The target is a bacterial oxidoreductase.

Target sequence: MIDEVVFITGASSGIGAGIAARFHARGARVVISGRDRLRLEAVATAHPGMSAIVMNVADPESVTQGMTELAAQVPHLTTLINNAGIQRTLDFSTSEPPRPADVEPEIATNFSGLVNVTAAALPLLRLAPRSRVVHVGSGLGFVPFAKVPVYSATKAAVHSFTLSLRRQLAGSTVTVVEIIPPVVDTPLHRNLPSTPPRAMPLDAFLDRVMRGLDAGKDEIAIGLGRASQLGARLAPKRLFSLINSGE

Starting binder sequence: DERFERLERKLDKLSDILEDLLEKKERIEEGGDDDDDDELEEIEKKIEKVMDKIIKAMRKLLEMMEDDD

This is the structural model for those sequences.
Amino acid sequence: MIDEVVFITGASSGIGAGIAARFHARGARVVISGRDRLRLEAVATAHPGMSAIVMNVADPESVTQGMTELAAQVPHLTTLINNAGIQRTLDFSTSEPPRPADVEPEIATNFSGLVNVTAAALPLLRLAPRSRVVHVGSGLGFVPFAKVPVYSATKAAVHSFTLSLRRQLAGSTVTVVEIIPPVVDTPLHRNLPSTPPRAMPLDAFLDRVMRGLDAGKDEIAIGLGRASQLGARLAPKRLFSLINSGE
Amino acid sequence: DERFERLERKLDKLSDILEDLLEKKERIEEGGDDDDDDELEEIEKKIEKVMDKIIKAMRKLLEMMEDDD
Repeated sequence: MIDEVVFITGASSGIGAGIAARFHARGARVVISGRDRLRLEAVATAHPGMSAIVMNVADPESVTQGMTELAAQVPHLTTLINNAGIQRTLDFSTSEPPRPADVEPEIATNFSGLVNVTAAALPLLRLAPRSRVVHVGSGLGFVPFAKVPVYSATKAAVHSFTLSLRRQLAGSTVTVVEIIPPVVDTPLHRNLPSTPPRAMPLDAFLDRVMRGLDAGKDEIAIGLGRASQLGARLAPKRLFSLINSGE
Repeated sequence: DERFERLERKLDKLSDILEDLLEKKERIEEGGDDDDDDELEEIEKKIEKVMDKIIKAMRKLLEMMEDDD
């Protein structure tokens, strides 16, 4: 733990920034990344010793450049956290359904970017005697929310990729971890003040994440996320109706 | 919010119970004993009851998330 080297995507705010702060507070070398230089620099400045790399996971050239920059700053990587994601409400039932420009960014950020960052990070992860790739999934990958159909689909894709990657890396020094947060992921698109009123739920969530990571779990499923994962196996129609009943 | 955290802990406890029941069901199905039908039926009834409790708890938690404070 003292020699931990952590790289986190989507870390300019929210869950990513929170995880970064938790690792930094315990002495890890933390490098955060995201698209917004000003927000990243604000997070890094609040935590002396934390570095920032501007990187857009949806852009393969940006990933190549950002991962090259990372490799120049750190001797290896012990933890990659793929947290970058966007969520859009999309309605395919109207007379003007979503266009490629409305759809492609979610796929590129939530799935393609995650795959590309993982592939680019593997050489650094293999240099550590033990390391892990952590994917931030969602309960919506198991029980979709119809108002965010592409987002839900990308989170299902992340789960599927996680299973295959874990199988491919079995027996190596790199483990694969999936975090399955609560089913309700509406905070990603909400208009919040600079000091969110739900910081306590975020802190409790982060406590559970950090304990699960330290315990070496392959899967960290929390609250509604865990219930959605289990329930989708046993009562998929009931859970789908529940998640979509208020919409 | 203490109510929110209590519901999340309740979901985790119910999920633990459900996983234990699913594991027991799997062992019974793998055993192949002819007497397993009554035990399997009892386990399946318990699984359904726990699922009902999980769904009820999920509904309460979702309602809290929809209520803006």

All structures and binding effects here are model predictions, and experiments might show something different.

The first step changes binder glutamate 5 to methionine and leucine 22 to tyrosine, both in the first helix. Glu5 has no lasting contact with the target, while Leu22 rests against target Leu234. The variant ranks worse, so the starting design remains the parent sequence. Met5 reaches target Met200 and Pro201, binder Phe4 and Glu8 gain contacts nearby, and Tyr22 still meets Leu234. These contacts do not explain the loss, though the larger ring may fit less well than leucine.

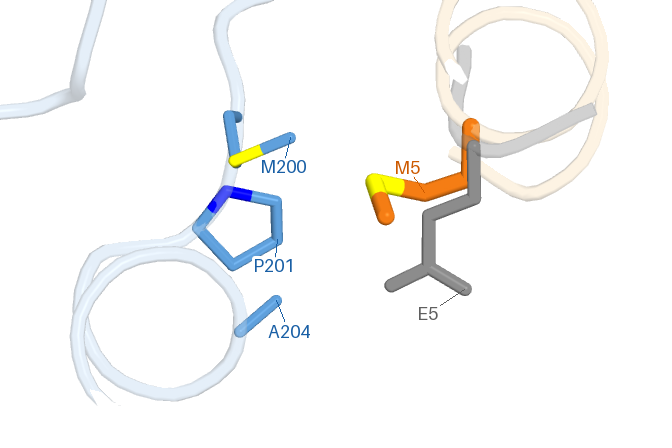
Glutamate 5 to methionine, with the old side chain in gray, the new one in orange, and target Met200, Pro201 and Ala204 in blue. These views use one predicted model apiece and draw its polar contacts as dashes; only those that persist from model to model count as bonds in the text.

Next come serine 15 to aspartate and leucine 22 to phenylalanine. In the parent sequence, Ser15 lies against target Arg226 and Leu22 against target Leu234. Predicted affinity is far lower, and the binder can no longer be placed reliably. An extra carboxylate among binder Asp12, Asp16 and Glu19 could be unfavorable, as could the ring at 22, but their effects cannot be separated.

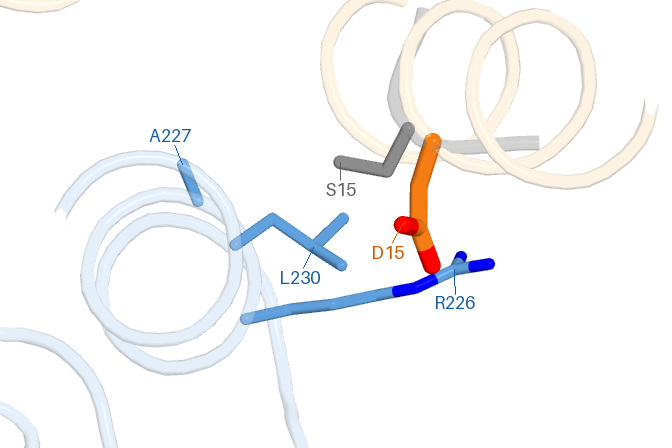
Serine 15 to aspartate, with the variant superposed on the parent's pose beside target Arg226, Ala227 and Leu230.

In the binder's second helix, a step pairs isoleucine 55 to phenylalanine with methionine 58 to glutamine. Ile55 touches target Arg238 and Leu239, and Met58 sits among target Leu224, Ala227, Leu239 and Leu242. This variant is expected to be a much weaker binder. Phe55 adds contacts with target Ala235 and Leu242, but Gln58 loses Leu239, and binder Met51 leaves target Gly231. Burying a polar amide among leucines is probably costly, and the ring may also disturb the packing.

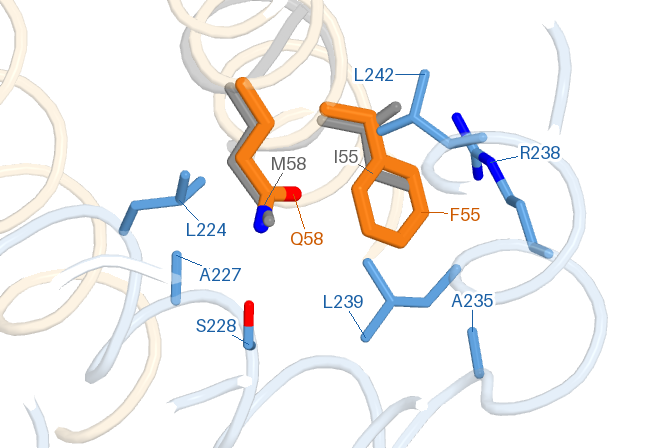
Methionine 58 to glutamine and isoleucine 55 to phenylalanine, among target Leu224, Ala227, Ala235, Arg238, Leu239 and Leu242.

The following step changes binder glutamate 8 to arginine and isoleucine 55 to leucine. Glu8 only grazes target Pro182, while Ile55 lies against target Arg238 and Leu239. Together the edits are predicted to be helpful, and both enter the parent sequence. Arg8 hydrogen-bonds to the backbone of target Ala199 and leans on Met200, while Leu55 keeps isoleucine's partners. Binder Asp12 loses its hydrogen bonds with target Gly223 and Arg226. Arginine's reach to the target loop may account for the gain, but leucine's different branching could contribute too.

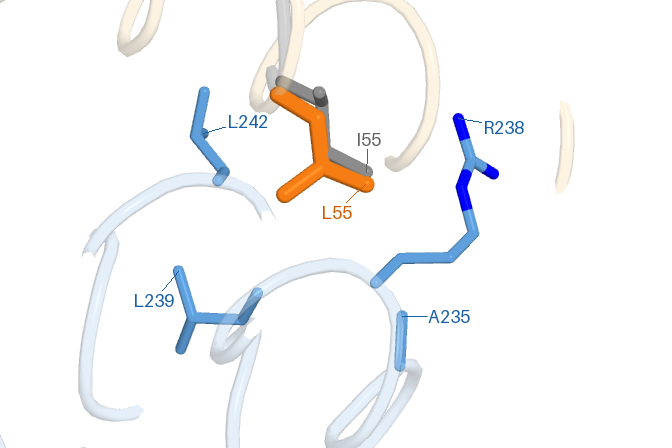
Isoleucine 55 to leucine, beside target Ala235, Arg238, Leu239 and Leu242.

On this background, phenylalanine 4 to leucine is combined with arginine 59 to methionine. Binder Phe4 has no consistent partner, and Arg59 touches target Leu242. The pair is expected to reduce affinity sharply, and no dependable binding arrangement emerges. The old contacts offer little explanation, although removing a positive charge from an already acidic binder might matter.

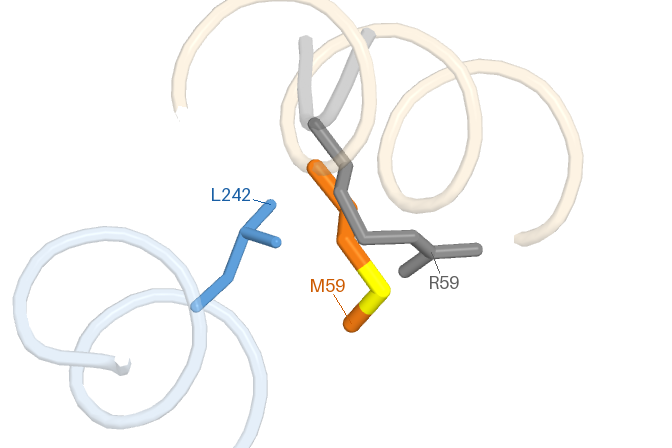
Arginine 59 to methionine, next to target Leu242.

At the binder's N-terminus, aspartate 1 to asparagine alters a residue with no stable target contact. The edit is predicted to be harmless but brings no gain, and it is not kept. Asn1 also stays free of the target, which is probably why its charge matters little.

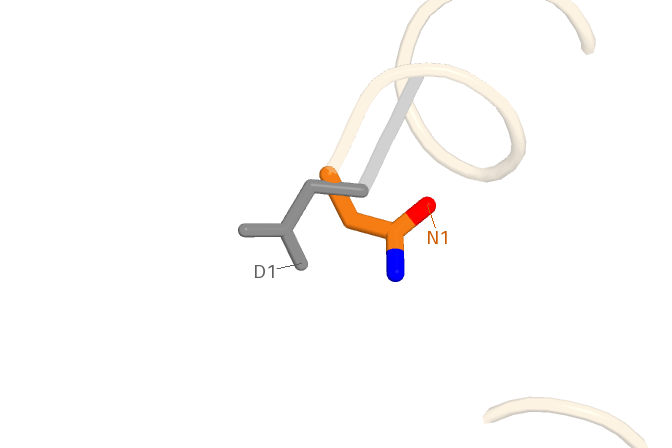
Aspartate 1 to asparagine, with no target residue near enough to be drawn.

Serine 15 to asparagine revisits the binder position that lies against target Arg226. Predicted affinity is about the same, so serine stays. Asn15 hydrogen-bonds to the backbone of target Gly223 and touches Arg226, Ala227 and Leu230. The cost of stripping water from the amide may cancel what these contacts offer.

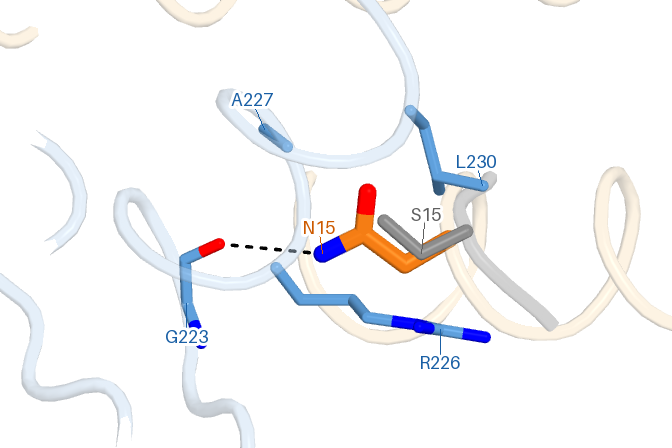
Serine 15 to asparagine, with target Gly223, Arg226, Ala227 and Leu230.

One helical turn away, aspartate 12 to glutamate lengthens a binder side chain that forms a salt bridge with target Arg208. The variant ranks level with the parent sequence and is set aside. Glu12 keeps that bridge, adds one to target Arg226 and hydrogen-bonds to the backbone of Gly223. Binder Asp16 and Glu19 already pair with Arg226, so another flexible acid may add little.

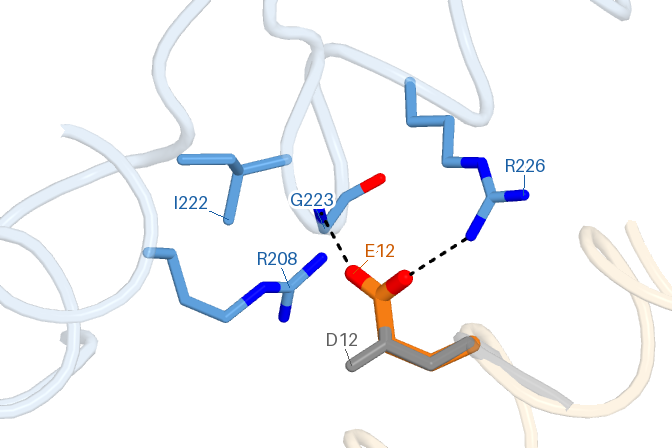
Aspartate 12 to glutamate, near target Arg208, Ile222, Gly223 and Arg226.

At the binder's C-terminus, the edit is aspartate 69 to asparagine. Asp69 forms a salt bridge with target Arg198 in the starting design but only brushes it in the current parent sequence. Affinity is expected to be essentially unchanged, and the edit is not adopted. Asn69 has no persistent contact, suggesting that this tip of the chain contributes little.

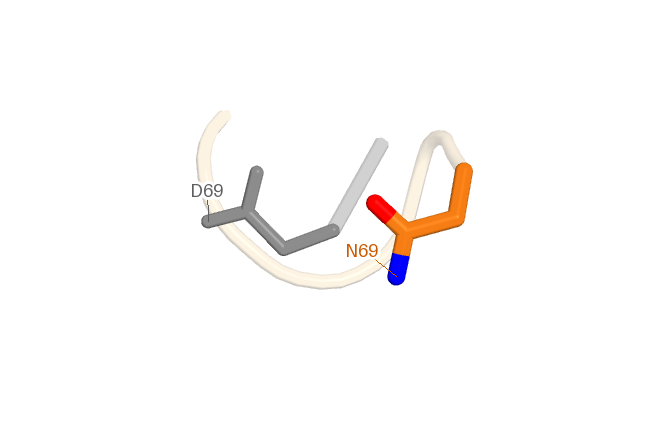
Aspartate 69 to asparagine, with the old binder superposed on the new pose and no target residue close enough to show.

Serine 15 to asparagine then returns alongside glutamate 19 to valine. Binder Ser15 touches target Arg226, while Glu19 forms a salt bridge with that arginine and lies along target Leu230. The combination is predicted to be very harmful, leaving the binder without a well-defined position. Since Asn15 alone is neutral, suspicion falls on Val19, by itself or in combination. Valine cannot form the salt bridge, and its branched side chain is less suited to a helix.

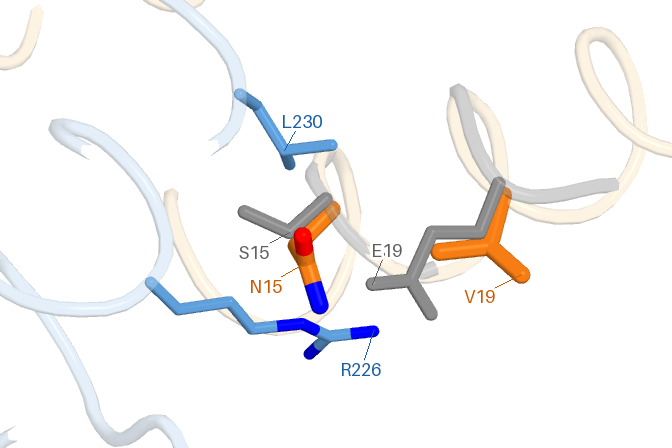
Serine 15 to asparagine and glutamate 19 to valine, with the variant overlaid on the parent's pose near target Arg226 and Leu230.

Near the end of the binder's second helix, methionine 65 to leucine replaces a residue that here only skims target Val184 and Pro197. The result is expected to be a weaker binder, so methionine remains. Leu65 settles against target Arg198. Met65 reaches target Leu224 in the starting design, so its longer, unbranched chain may find hydrophobic surface that leucine misses.

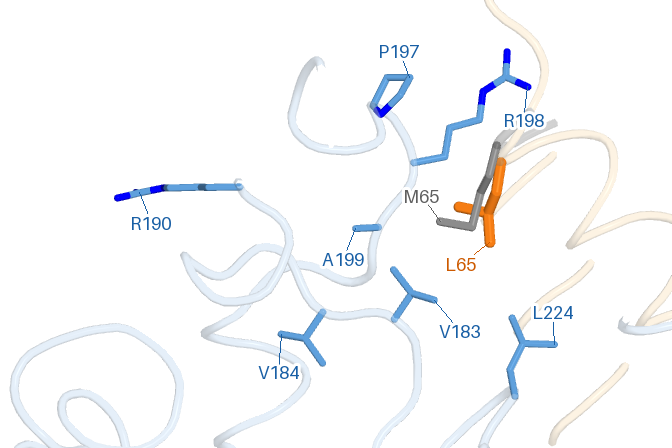
Methionine 65 to leucine, among target Val183, Val184, Pro197, Arg198 and Leu224.

Another step joins leucine 22 to phenylalanine with leucine 55 to methionine. Binder Leu22 now contacts target Arg233 and Leu234, and Leu55 contacts target Arg238 and Leu239. The variant ranks far worse, with no trustworthy placement from which to read new contacts. Phe22 is shared with an earlier large loss, which points toward the ring without clearing Met55.

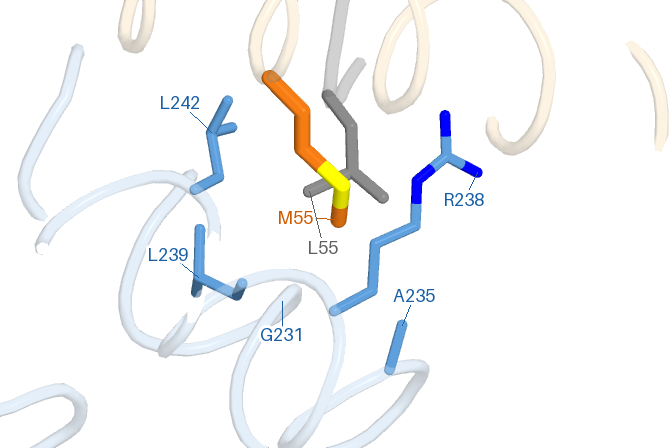
Leucine 55 to methionine, beside target Gly231, Ala235, Arg238, Leu239 and Leu242.

Glutamate 19 to tyrosine and leucine 22 to tryptophan put aromatics on adjacent turns of the binder's first helix. Glu19 engages target Arg226 and Leu230, and Leu22 meets target Arg233 and Leu234. Predicted affinity is much lower, and the binding geometry becomes uncertain. Losing the salt bridge and crowding the target helix are both plausible causes, consistent with the other variants at these positions.

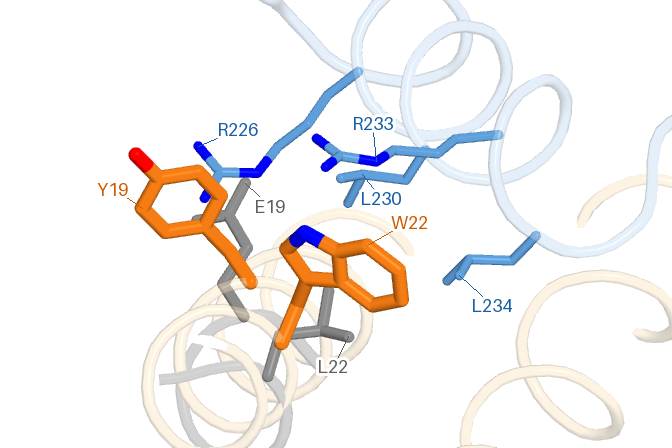
Leucine 22 to tryptophan and glutamate 19 to tyrosine, with target Arg226, Leu230, Arg233 and Leu234.

Glutamate 66 to arginine reverses the charge of a residue in the binder's second helix that has no regular target partner. This edit is expected to enhance affinity, and it joins the parent sequence. Arg66 hydrogen-bonds to the backbone of target Ile243 and Ser245, and the backbone of binder Met64 gains a hydrogen bond to target Arg198. The likely reason is that arginine can donate to carbonyls exposed where the target helix ends, which glutamate cannot do.

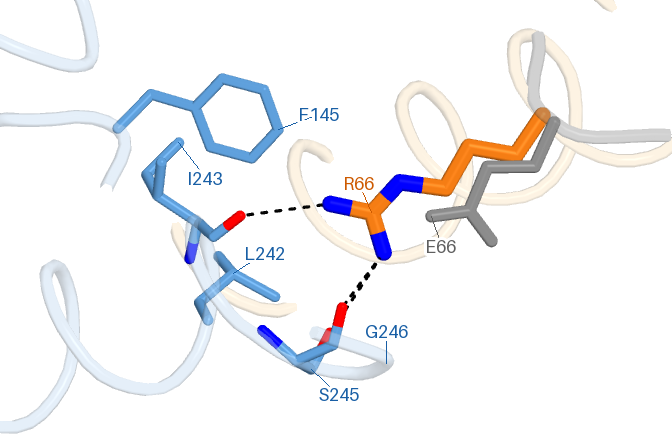
Glutamate 66 to arginine, near target Phe145, Leu242, Ile243, Ser245 and Gly246.

Methionine 51 to leucine shortens a binder side chain that lies over target Gly231 and Leu234. The ranking hardly moves, and methionine is retained. Leu51 keeps Leu234 but loses Gly231, binder Leu55 loses target Leu239, and binder Glu48 gains a salt bridge with target Arg238. The new charge pair may offset the lost packing.

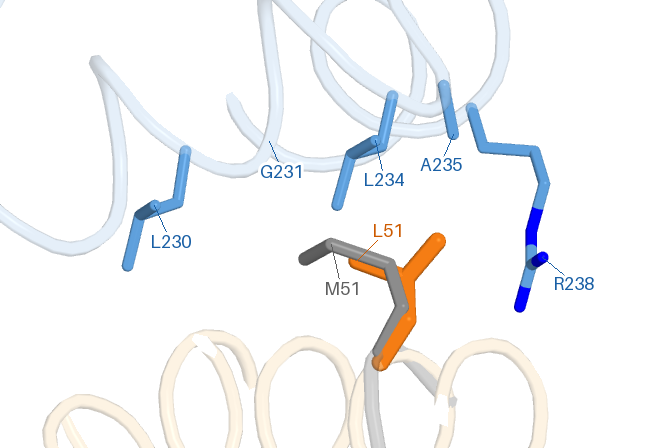
Methionine 51 to leucine, with target Leu230, Gly231, Leu234, Ala235 and Arg238.

The best design overall carries glutamate 8 to arginine, isoleucine 55 to leucine and glutamate 66 to arginine. It ranks far better than the start, and its interface is predicted with confidence.

Final binder sequence: DERFERLRRKLDKLSDILEDLLEKKERIEEGGDDDDDDELEEIEKKIEKVMDKILKAMRKLLEMMRDDD

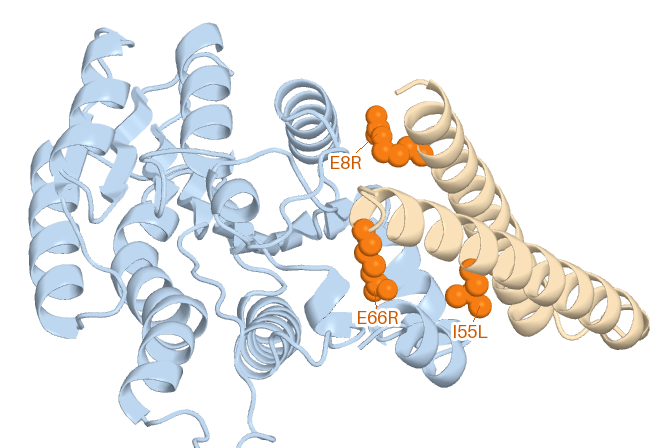
The whole final complex, with the target in pale blue, the binder in pale orange, and the changed side chains Arg8, Leu55 and Arg66 as orange spheres.

For this target, the predictions favor a hydrophobic face of leucines and methionines. Binder Leu11, Met58, Leu61 and Met65 gather around target Leu224, binder Leu18, Leu22 and Met51 cover target Leu234, and binder Leu55, Met58 and Leu62 cover target Leu239, Leu242 and Ile243. Around this core, acids meet the target's arginines: Asp12 pairs with Arg208, Asp16 and Glu19 with Arg226, and Asp52 with Arg238. A small, neutral polar residue suits binder position 15.

They also favor long hydrogen-bond donors at the rim, where target backbone is available. Binder Arg66 is the clearest case. Arg8 ranks better in company with Leu55, and in the final model it keeps its contact with target Met200 but not its hydrogen bond. Extra polar contacts at binder positions 12 and 15 bring no predicted gain, nor does neutralizing either terminal aspartate.

The predictions argue against leucine at binder position 65 and, on evidence from paired edits only, against aromatics at 22 and loss of the acid at 19. Asp15, Phe55, Met55, Gln58 and the combination of Leu4 with Met59 are also best avoided in the binder, though their individual shares of the predicted losses are unresolved.